The target is a bacterial IS200/IS605 family transposase: MAGKHISLLVHFVWSTSDREPWITHDMTDELYKYIGGVFRNKKASLLAAGCMSDHVHLYASLPSTISLAEAVNAVKANSSRWIHEEFRNRKGFAWQEGYGAFSVSKSSEENVIRYIEHQEEHHRRRDFKSEFVELLDRHEIEYDKRYIWK

The starting binder is a nanobody, numbered sequentially along its chain: QVQLQESGGGLVQAGGSLRLSCAASGRDSSKYDMGWFRQAPGKEREFVATIREIRDITYYTDSVKGRFTISRDNAKNTVYLQMNSLKPDDTAVYYCAARDPLLAGAFRPSSVDYWGQGTQVTVSS

The two are predicted to dock like this:
Amino acid sequence: MAGKHISLLVHFVWSTSDREPWITHDMTDELYKYIGGVFRNKKASLLAAGCMSDHVHLYASLPSTISLAEAVNAVKANSSRWIHEEFRNRKGFAWQEGYGAFSVSKSSEENVIRYIEHQEEHHRRRDFKSEFVELLDRHEIEYDKRYIWK
Amino acid sequence: QVQLQESGGGLVQAGGSLRLSCAASGRDSSKYDMGWFRQAPGKEREFVATIREIRDITYYTDSVKGRFTISRDNAKNTVYLQMNSLKPDDTAVYYCAARDPLLAGAFRPSSVDYWGQGTQVTVSS
């Protein structure tokens, strides 16, 4: 195999469908472990995770052999099925269709992990929509307001 | 199957330094997320520092950042906590901890697979 020397570090962010508050504290450790397993099956590594009741942040190292869309689809499909199977009172659970993905430099890694793991502190004064727009603006990503929340 | 033994605690004056050691046995500690927690009297056990299995990423609680340094020596299967500029508020029982490195959330007491027995650190004013 040709020598590849890559660092592909991604901060993923997405919400539950309609930002419904499906995610509770009692499920988060198992949810992160499950998602970590899904990433590992795709030759990726989940490095940090955090969430609120209506959205998740995932920091992952990706191989060069899969697309962002493949990774996200695998995580969403498998974790949604897992939630339905393990938590019978979550029949209505669904993720939004869209996602955010933001590249992370190695020098920023510790700050990203701190941010992701302290979600409750960050959301005392602002909601997911405000947070997501700030991430898009910080990365200078143009967006269409009609489609950003789908 | 992992046994963790802390050492290096004791009484020290404010501004002083201590180095805690956590000797692991039974399994290779380099295969785990390792960390230190502490518990002051009447308080819950709180996170202090971690050195994660993946790339030895380190992370500290805000109150110790810049004063404490976590490290590991894989040849000795030992994790260290260098504590400098100690304050009376650092007085606590310090616990070594190991968790499954596949668990990606914040390093909480509930996510710990193996605990040490603890070592007392007392910082006098």
């Amino acid at each position: 195999m040709a020598g590849k020397h890559i660092s592909l570090l991604v901060h993923f962010v997405w919400s539950t469908s309609d930002r419904e508050p499906w995610i509770t504290h009692d499920m988060t450790d198992e949810l992160y472990k499950y998602i970590g397993g899904v990433f590992r099956n795709k030759k990726a590594s989940l490095l940090a995770a955090g969430c609120m009741s209506d959205h998740v942040h995932l920091y992952a190292s990706l191989p060069s052999t899969i697309s962002l869309a493949e990774a996200v689809n695998a995580v969403k499909a498998n974790s949604s099925r897992w939630i339905h199977e393990e938590f019978r009172n979550r029949k209505g659970f669904a993720w939004q269709e869209g996602y955010g993905a933001f590249s992370v430099s190695k020098s920023s890694e510790e700050n990203v992990i701190r941010y992701i793991e302290h979600q409750e502190e960050h959301h005392r004064r602002r909601d997911f929509k405000s947070e997501f727009v700030e991430l898009l603006d910080r990365h200078e990503i143009e967006y269409d307001k009609r489609y950003i929340w789908k | 199957q992992v046994q963790l033994q802390e050492s290096g605690g004791g009484l020290v004056q404010a501004g002083g330094s201590l180095r805690l050691s956590c000797a692991a046995s039974g399994r290779d500690s380099s295969k785990y997320d390792m960390g230190w927690f502490r518990q002051a009297p009447g308080k819950e056990r709180e996170f202090v520092a971690t050195i994660r299995e993946i790339r030895d990423i380190t992370y500290y609680t805000d109150s110790v950042k810049g004063r404490f340094t976590i490290s590991r020596d894989n040849a000795k299967n030992t994790v260290y906590l260098q504590m400098n500029s100690l304050k009376p508020d650092d007085t606590a029982v310090y616990y070594c901890a190991a968790r499954d490195p596949l668990l990606a959330g914040a390093f909480r007491p509930s996510s710990v697979d193996y605990w040490g027995q603890g070592t007392q650190v007392t910082v006098s004013s």

The site spans a target strand, Leu46 to Ala49, and helical stretches on either side, one bearing Asp29 and Lys33, the other running from Glu109 to Glu117. The binder reaches it mainly through its CDR2 and CDR3 loops. All structures and binding effects here are computed, so they may be mistaken.

The first step pairs R52G in CDR2 with R108Y in CDR3 and is predicted to diminish binding sharply. The binder's Arg52 forms a salt bridge with target Glu117 and a hydrogen bond to the backbone of target Leu47, while its Arg108 pairs with target Asp29. Both charges disappear, and the variant finds no reliable pose. The starting design remains the current lead.

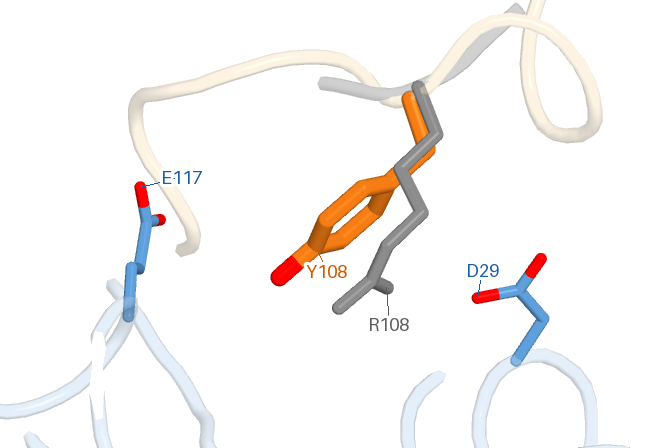
R108Y is overlaid on the starting pose near target Asp29 and Glu117, with the old side chain gray, the new one orange and target residues blue. Dashes in these pictures mark polar contacts in a single prediction; the text goes by what most predictions agree on, which may be fewer bonds.

A104G, in CDR3, is expected to reduce affinity greatly. Ala104 rests against the target's Leu46 and Ala48 and makes a backbone hydrogen bond with its Ala49. With glycine, the complex cannot be placed confidently, perhaps because losing the methyl group both removes packing and loosens the loop.

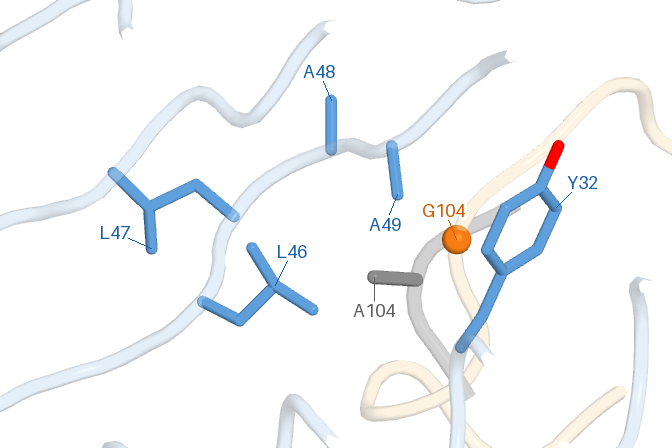
A104G is shown with target Tyr32 and Leu46 to Ala49.

Next come G105K and A106K, with a steep predicted fall in binding. Gly105 only grazes the target's Tyr32, Ala49 and Glu117, and Ala106 lies against that glutamate. Lysines might seem to suit an acidic neighbor, but no dependable pose emerges; two long side chains may not fit here.

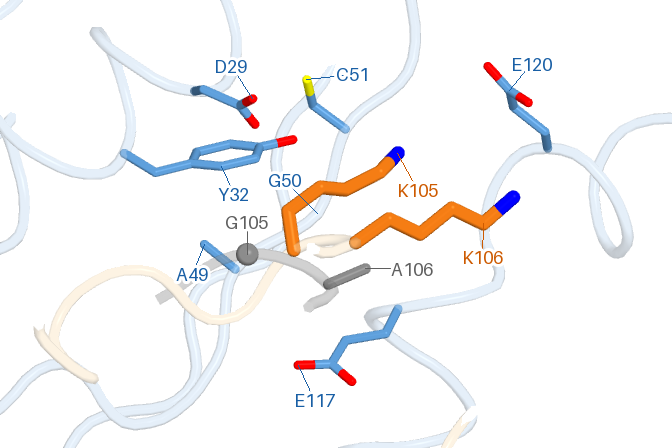
G105K and A106K appear near target Tyr32, Ala49 and Glu117.

R52E is expected to reduce affinity severely. It puts a negative charge where arginine paired with target Glu117, and repulsion probably explains why the binder no longer settles into a clear position.

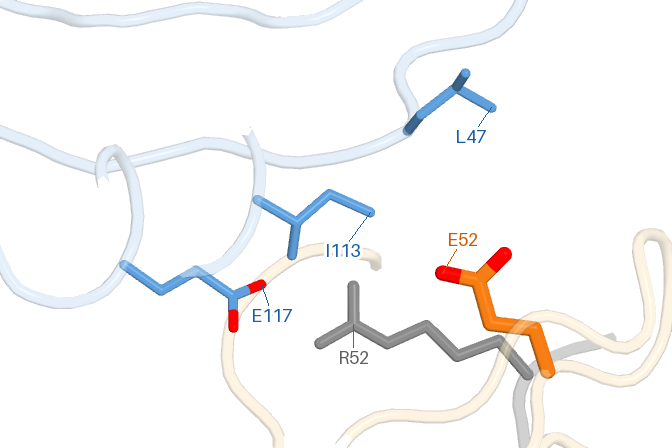
R52E is overlaid on the starting pose beside target Leu47, Ile113 and Glu117.

With R108V, predicted binding is essentially unchanged. Valine gives up the salt bridge to target Asp29 and makes no lasting contact. That bridge therefore looks dispensable, which points to R52G as the likelier culprit in the first step, though tyrosine could also contribute. The lead stays as it is.

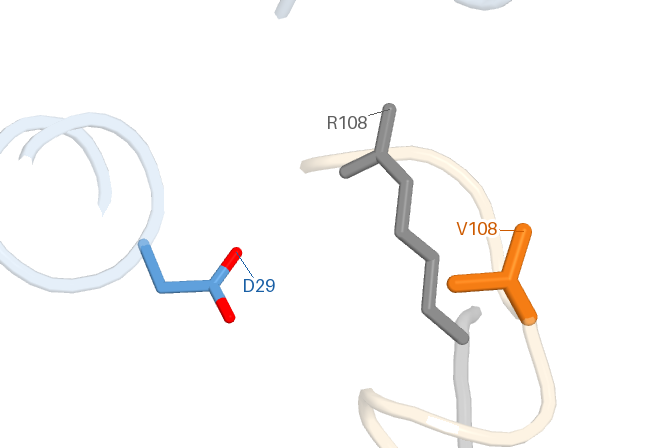
R108V is shown beside target Asp29.

R52K also leaves expected affinity about level. Lysine keeps the bridge to target Glu117 and leans on target Ile113, but loses the hydrogen bond to Leu47. Elsewhere, CDR2 gains contacts while the binder's Lys65 and Asp100 lose salt bridges. Positive charge seems sufficient in this background, but the mutation is not kept.

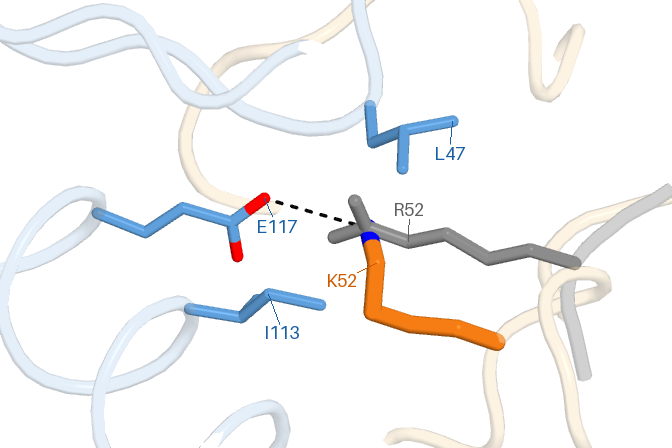
R52K appears with target Leu47, Ile113 and Glu117.

Y59F, in CDR2, is predicted to boost binding. Tyrosine lies against the target's Arg114 and His118, hydrogen bonding to the latter; phenylalanine instead meets its Glu110 and Ile113. The binder's Arg52 also loses its bond to target Leu47. Shedding the hydroxyl may let the ring settle onto nonpolar parts of the helix, outweighing the lost bonds. This becomes the current lead.

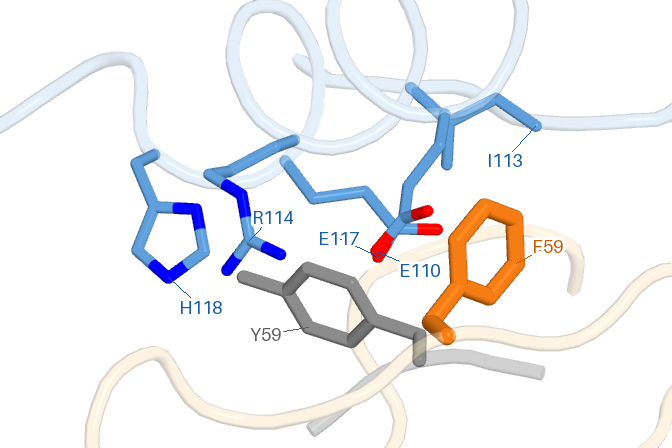
Y59F is shown among target Glu110, Ile113, Arg114, Glu117 and His118.

Combining L103F and R108F in CDR3 is expected to reduce affinity drastically. Both original residues touch target Asp29, and the double mutant has no convincing pose. Since valine was tolerated at 108, aromatic bulk on this charged surface is a more plausible cause than the lost salt bridge, although either ring could be responsible.

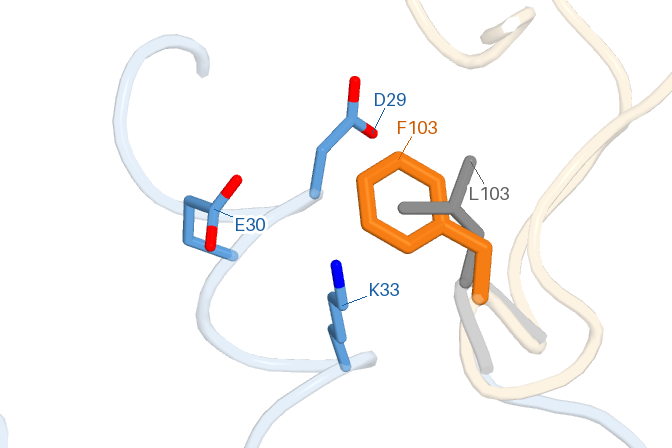
L103F appears near target Asp29, Glu30 and Lys33.

D100P with A104Y makes little difference to predicted binding. Proline abandons the salt bridge to target Lys33. Tyrosine covers the target's Tyr32, Leu46 and Leu47 but lacks alanine's backbone bond to Ala49. Position 104 evidently has room for a ring, though gains and losses may cancel. Neither mutation is retained.

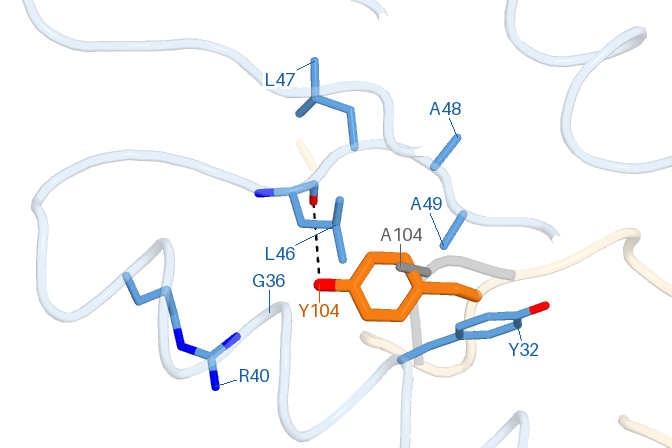
A104Y is shown with target Tyr32, Arg40 and Leu46 to Ala49.

A106P and S110G, both in CDR3, are together expected to enhance affinity. Proline keeps alanine's contact with target Glu117, and glycine brushes target Asp29 where serine had no stable partner. The binder's Ile57 and Phe59 extend their packing and its Arg108 gains a hydrogen bond to target Thr28, while its Lys65 and Asp100 lose their salt bridges. Proline may steady the loop, but the two effects cannot be separated. Both join the lead.

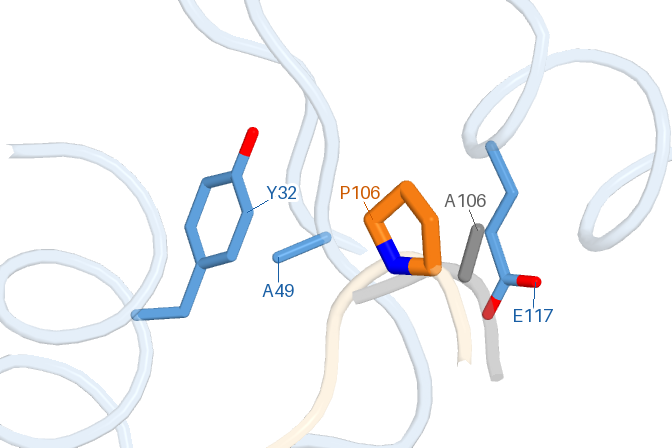
A106P appears beside target Tyr32, Ala49 and Glu117.

Tried on this lead, R52K is predicted to diminish binding. The bridge to target Glu117 survives, and the only contact lost is between the binder's Arg108 and target Thr28, so the local contacts offer little explanation. A mutation that is neutral in one background can be costly in another. Arginine stays.

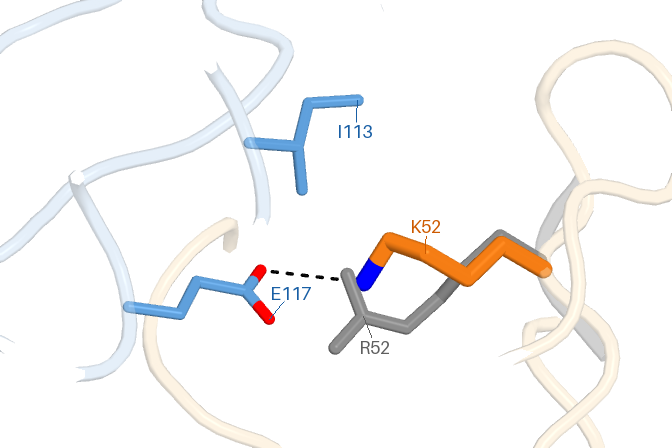
R52K is shown with target Ile113 and Glu117.

For I54V with I57K in CDR2, the expected reduction in affinity is large. Ile54 sits against the target's Leu47, Glu109 and Ile113, and Ile57 against its Glu109 and Glu110. The variant yields no trustworthy pose, suggesting that nonpolar packing here matters more than an extra charge near the glutamates. The lead keeps both isoleucines.

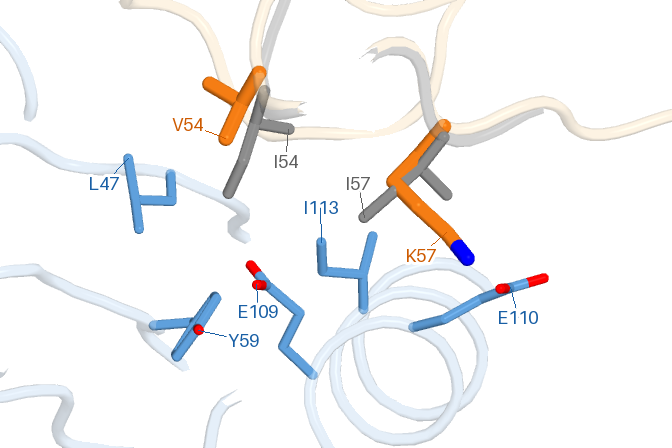
I54V and I57K are overlaid on the lead's pose near target Leu47, Glu109, Glu110 and Ile113.

L102S, in CDR3, is predicted to boost binding. Leucine presses against target Arg40, whereas serine only skims Arg40 and Leu46. Lighter contact does not obviously explain a gain, though a small polar residue may sit more comfortably beside the arginine. The lead takes on Ser102.

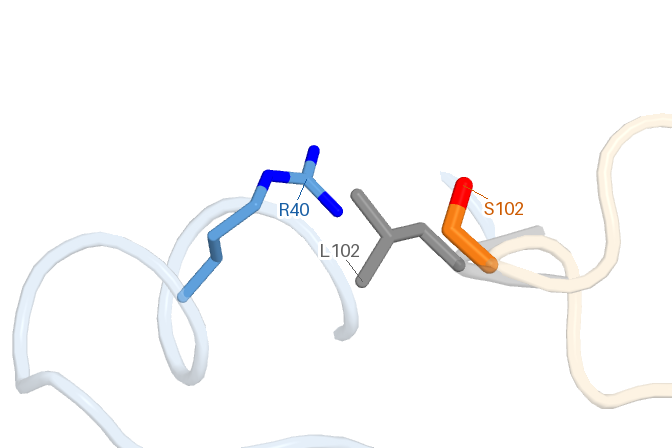
L102S appears beside target Arg40.

T58Y in CDR2 plus S111R in CDR3 is expected to reduce affinity markedly. Thr58 hydrogen bonds through its backbone to target Arg114, and Ser111 lightly touches target Asp29. Both replacements are much larger, and crowding at either could explain the absence of a reliable pose. The pair is dropped.

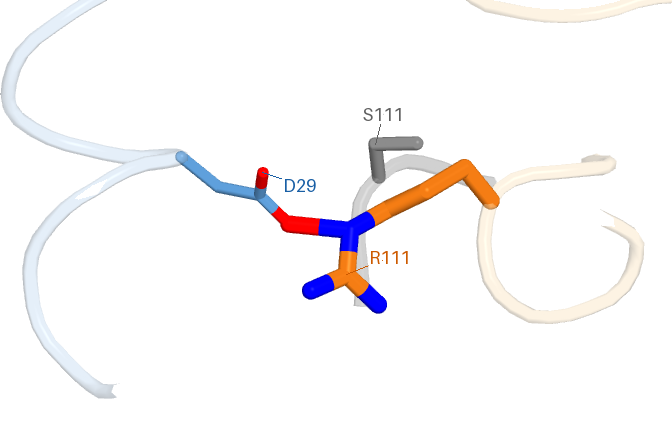
S111R is shown near target Asp29.

R55L in CDR2 and P101G in CDR3 bring a predicted boost in binding. Leucine trades arginine's salt bridge with target Glu109 for packing against Glu109 and Glu110; position 101 makes no steady contact before or after. The binder's Ile57 and Phe59 spread further over the helix as its Ile54 loses some contact. Better nonpolar packing could be the cause, as could a freer CDR3 backbone. Both mutations carry forward.

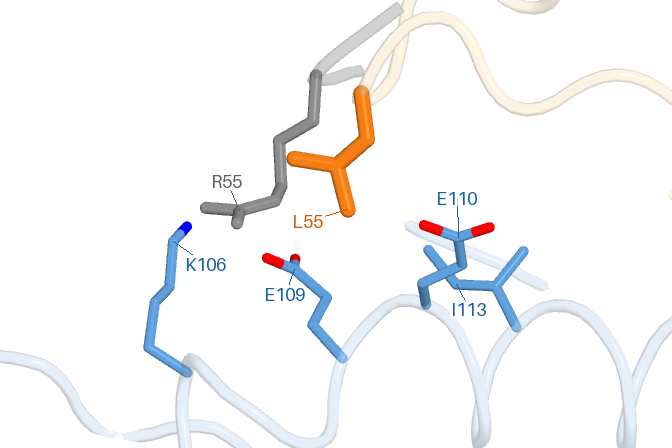
R55L appears with target Lys106, Glu109, Glu110 and Ile113.

T58E with S111G leaves predicted binding much the same. Glutamate keeps the backbone bond to target Arg114 without adding a salt bridge, and glycine, like serine, only grazes target Asp29. Neither side chain seems to contribute much, and the lead is unchanged.

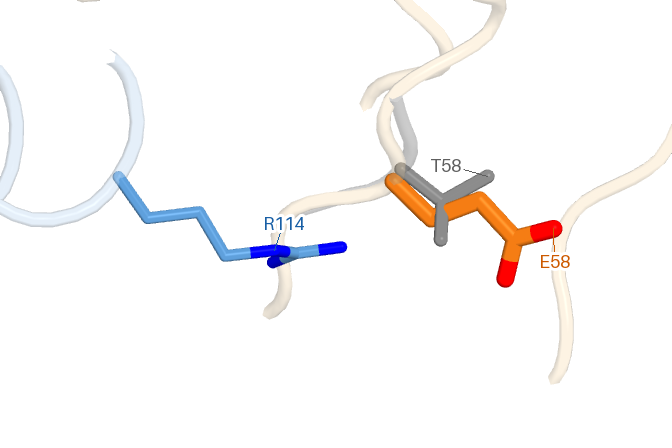
T58E is shown beside target Arg114.

The best design carries R55L, Y59F, P101G, L102S, A106P and S110G. It has a confidently modelled interface and is expected to bind far better than the start: QVQLQESGGGLVQAGGSLRLSCAASGRDSSKYDMGWFRQAPGKEREFVATIREILDITFYTDSVKGRFTISRDNAKNTVYLQMNSLKPDDTAVYYCAARDGSLAGPFRPGSVDYWGQGTQVTVSS

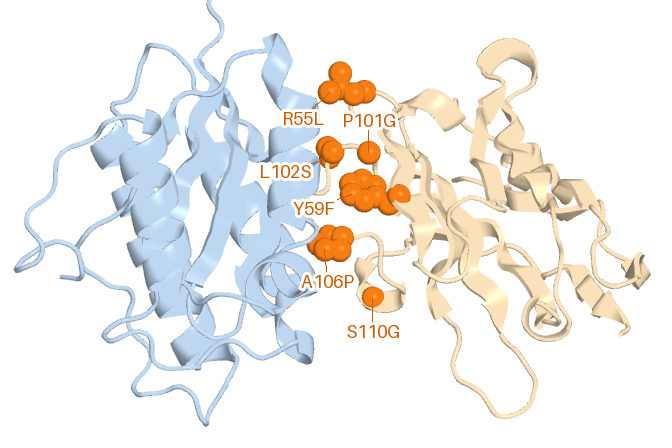
The final complex shows the target in pale blue and the binder in pale orange, with side chains that differ from the start as orange spheres.

The predictions favor a positive charge at binder position 52, preferably arginine, facing target Glu117. Around it, they favor a nonpolar CDR2 surface of Ile54, Leu55, Ile57 and Phe59 along the target's Glu109 to His118, with the backbone of binder residue 58 bonding to target Arg114. Although that helix is highly charged, it appears to reward packing.

In CDR3, position 104 needs a side chain to cover the target strand around Leu46, and alanine suffices. Small, polar serine is preferred to leucine at 102. The best model places binder Leu103 against target Lys33, the Gly105 backbone on target Glu117 and Pro106 against target Tyr32. The binder's Arg108 reaches target His25, Thr28 and Asp29, though it was replaceable in the starting design.

The clearest things to avoid are an acid at binder position 52 and glycine at 104. The predictions also disfavor, with blame unresolved within each pair, glycine at 52 with tyrosine at 108, lysines at 105 and 106, phenylalanines at 103 and 108, valine at 54 with lysine at 57, and tyrosine at 58 with arginine at 111.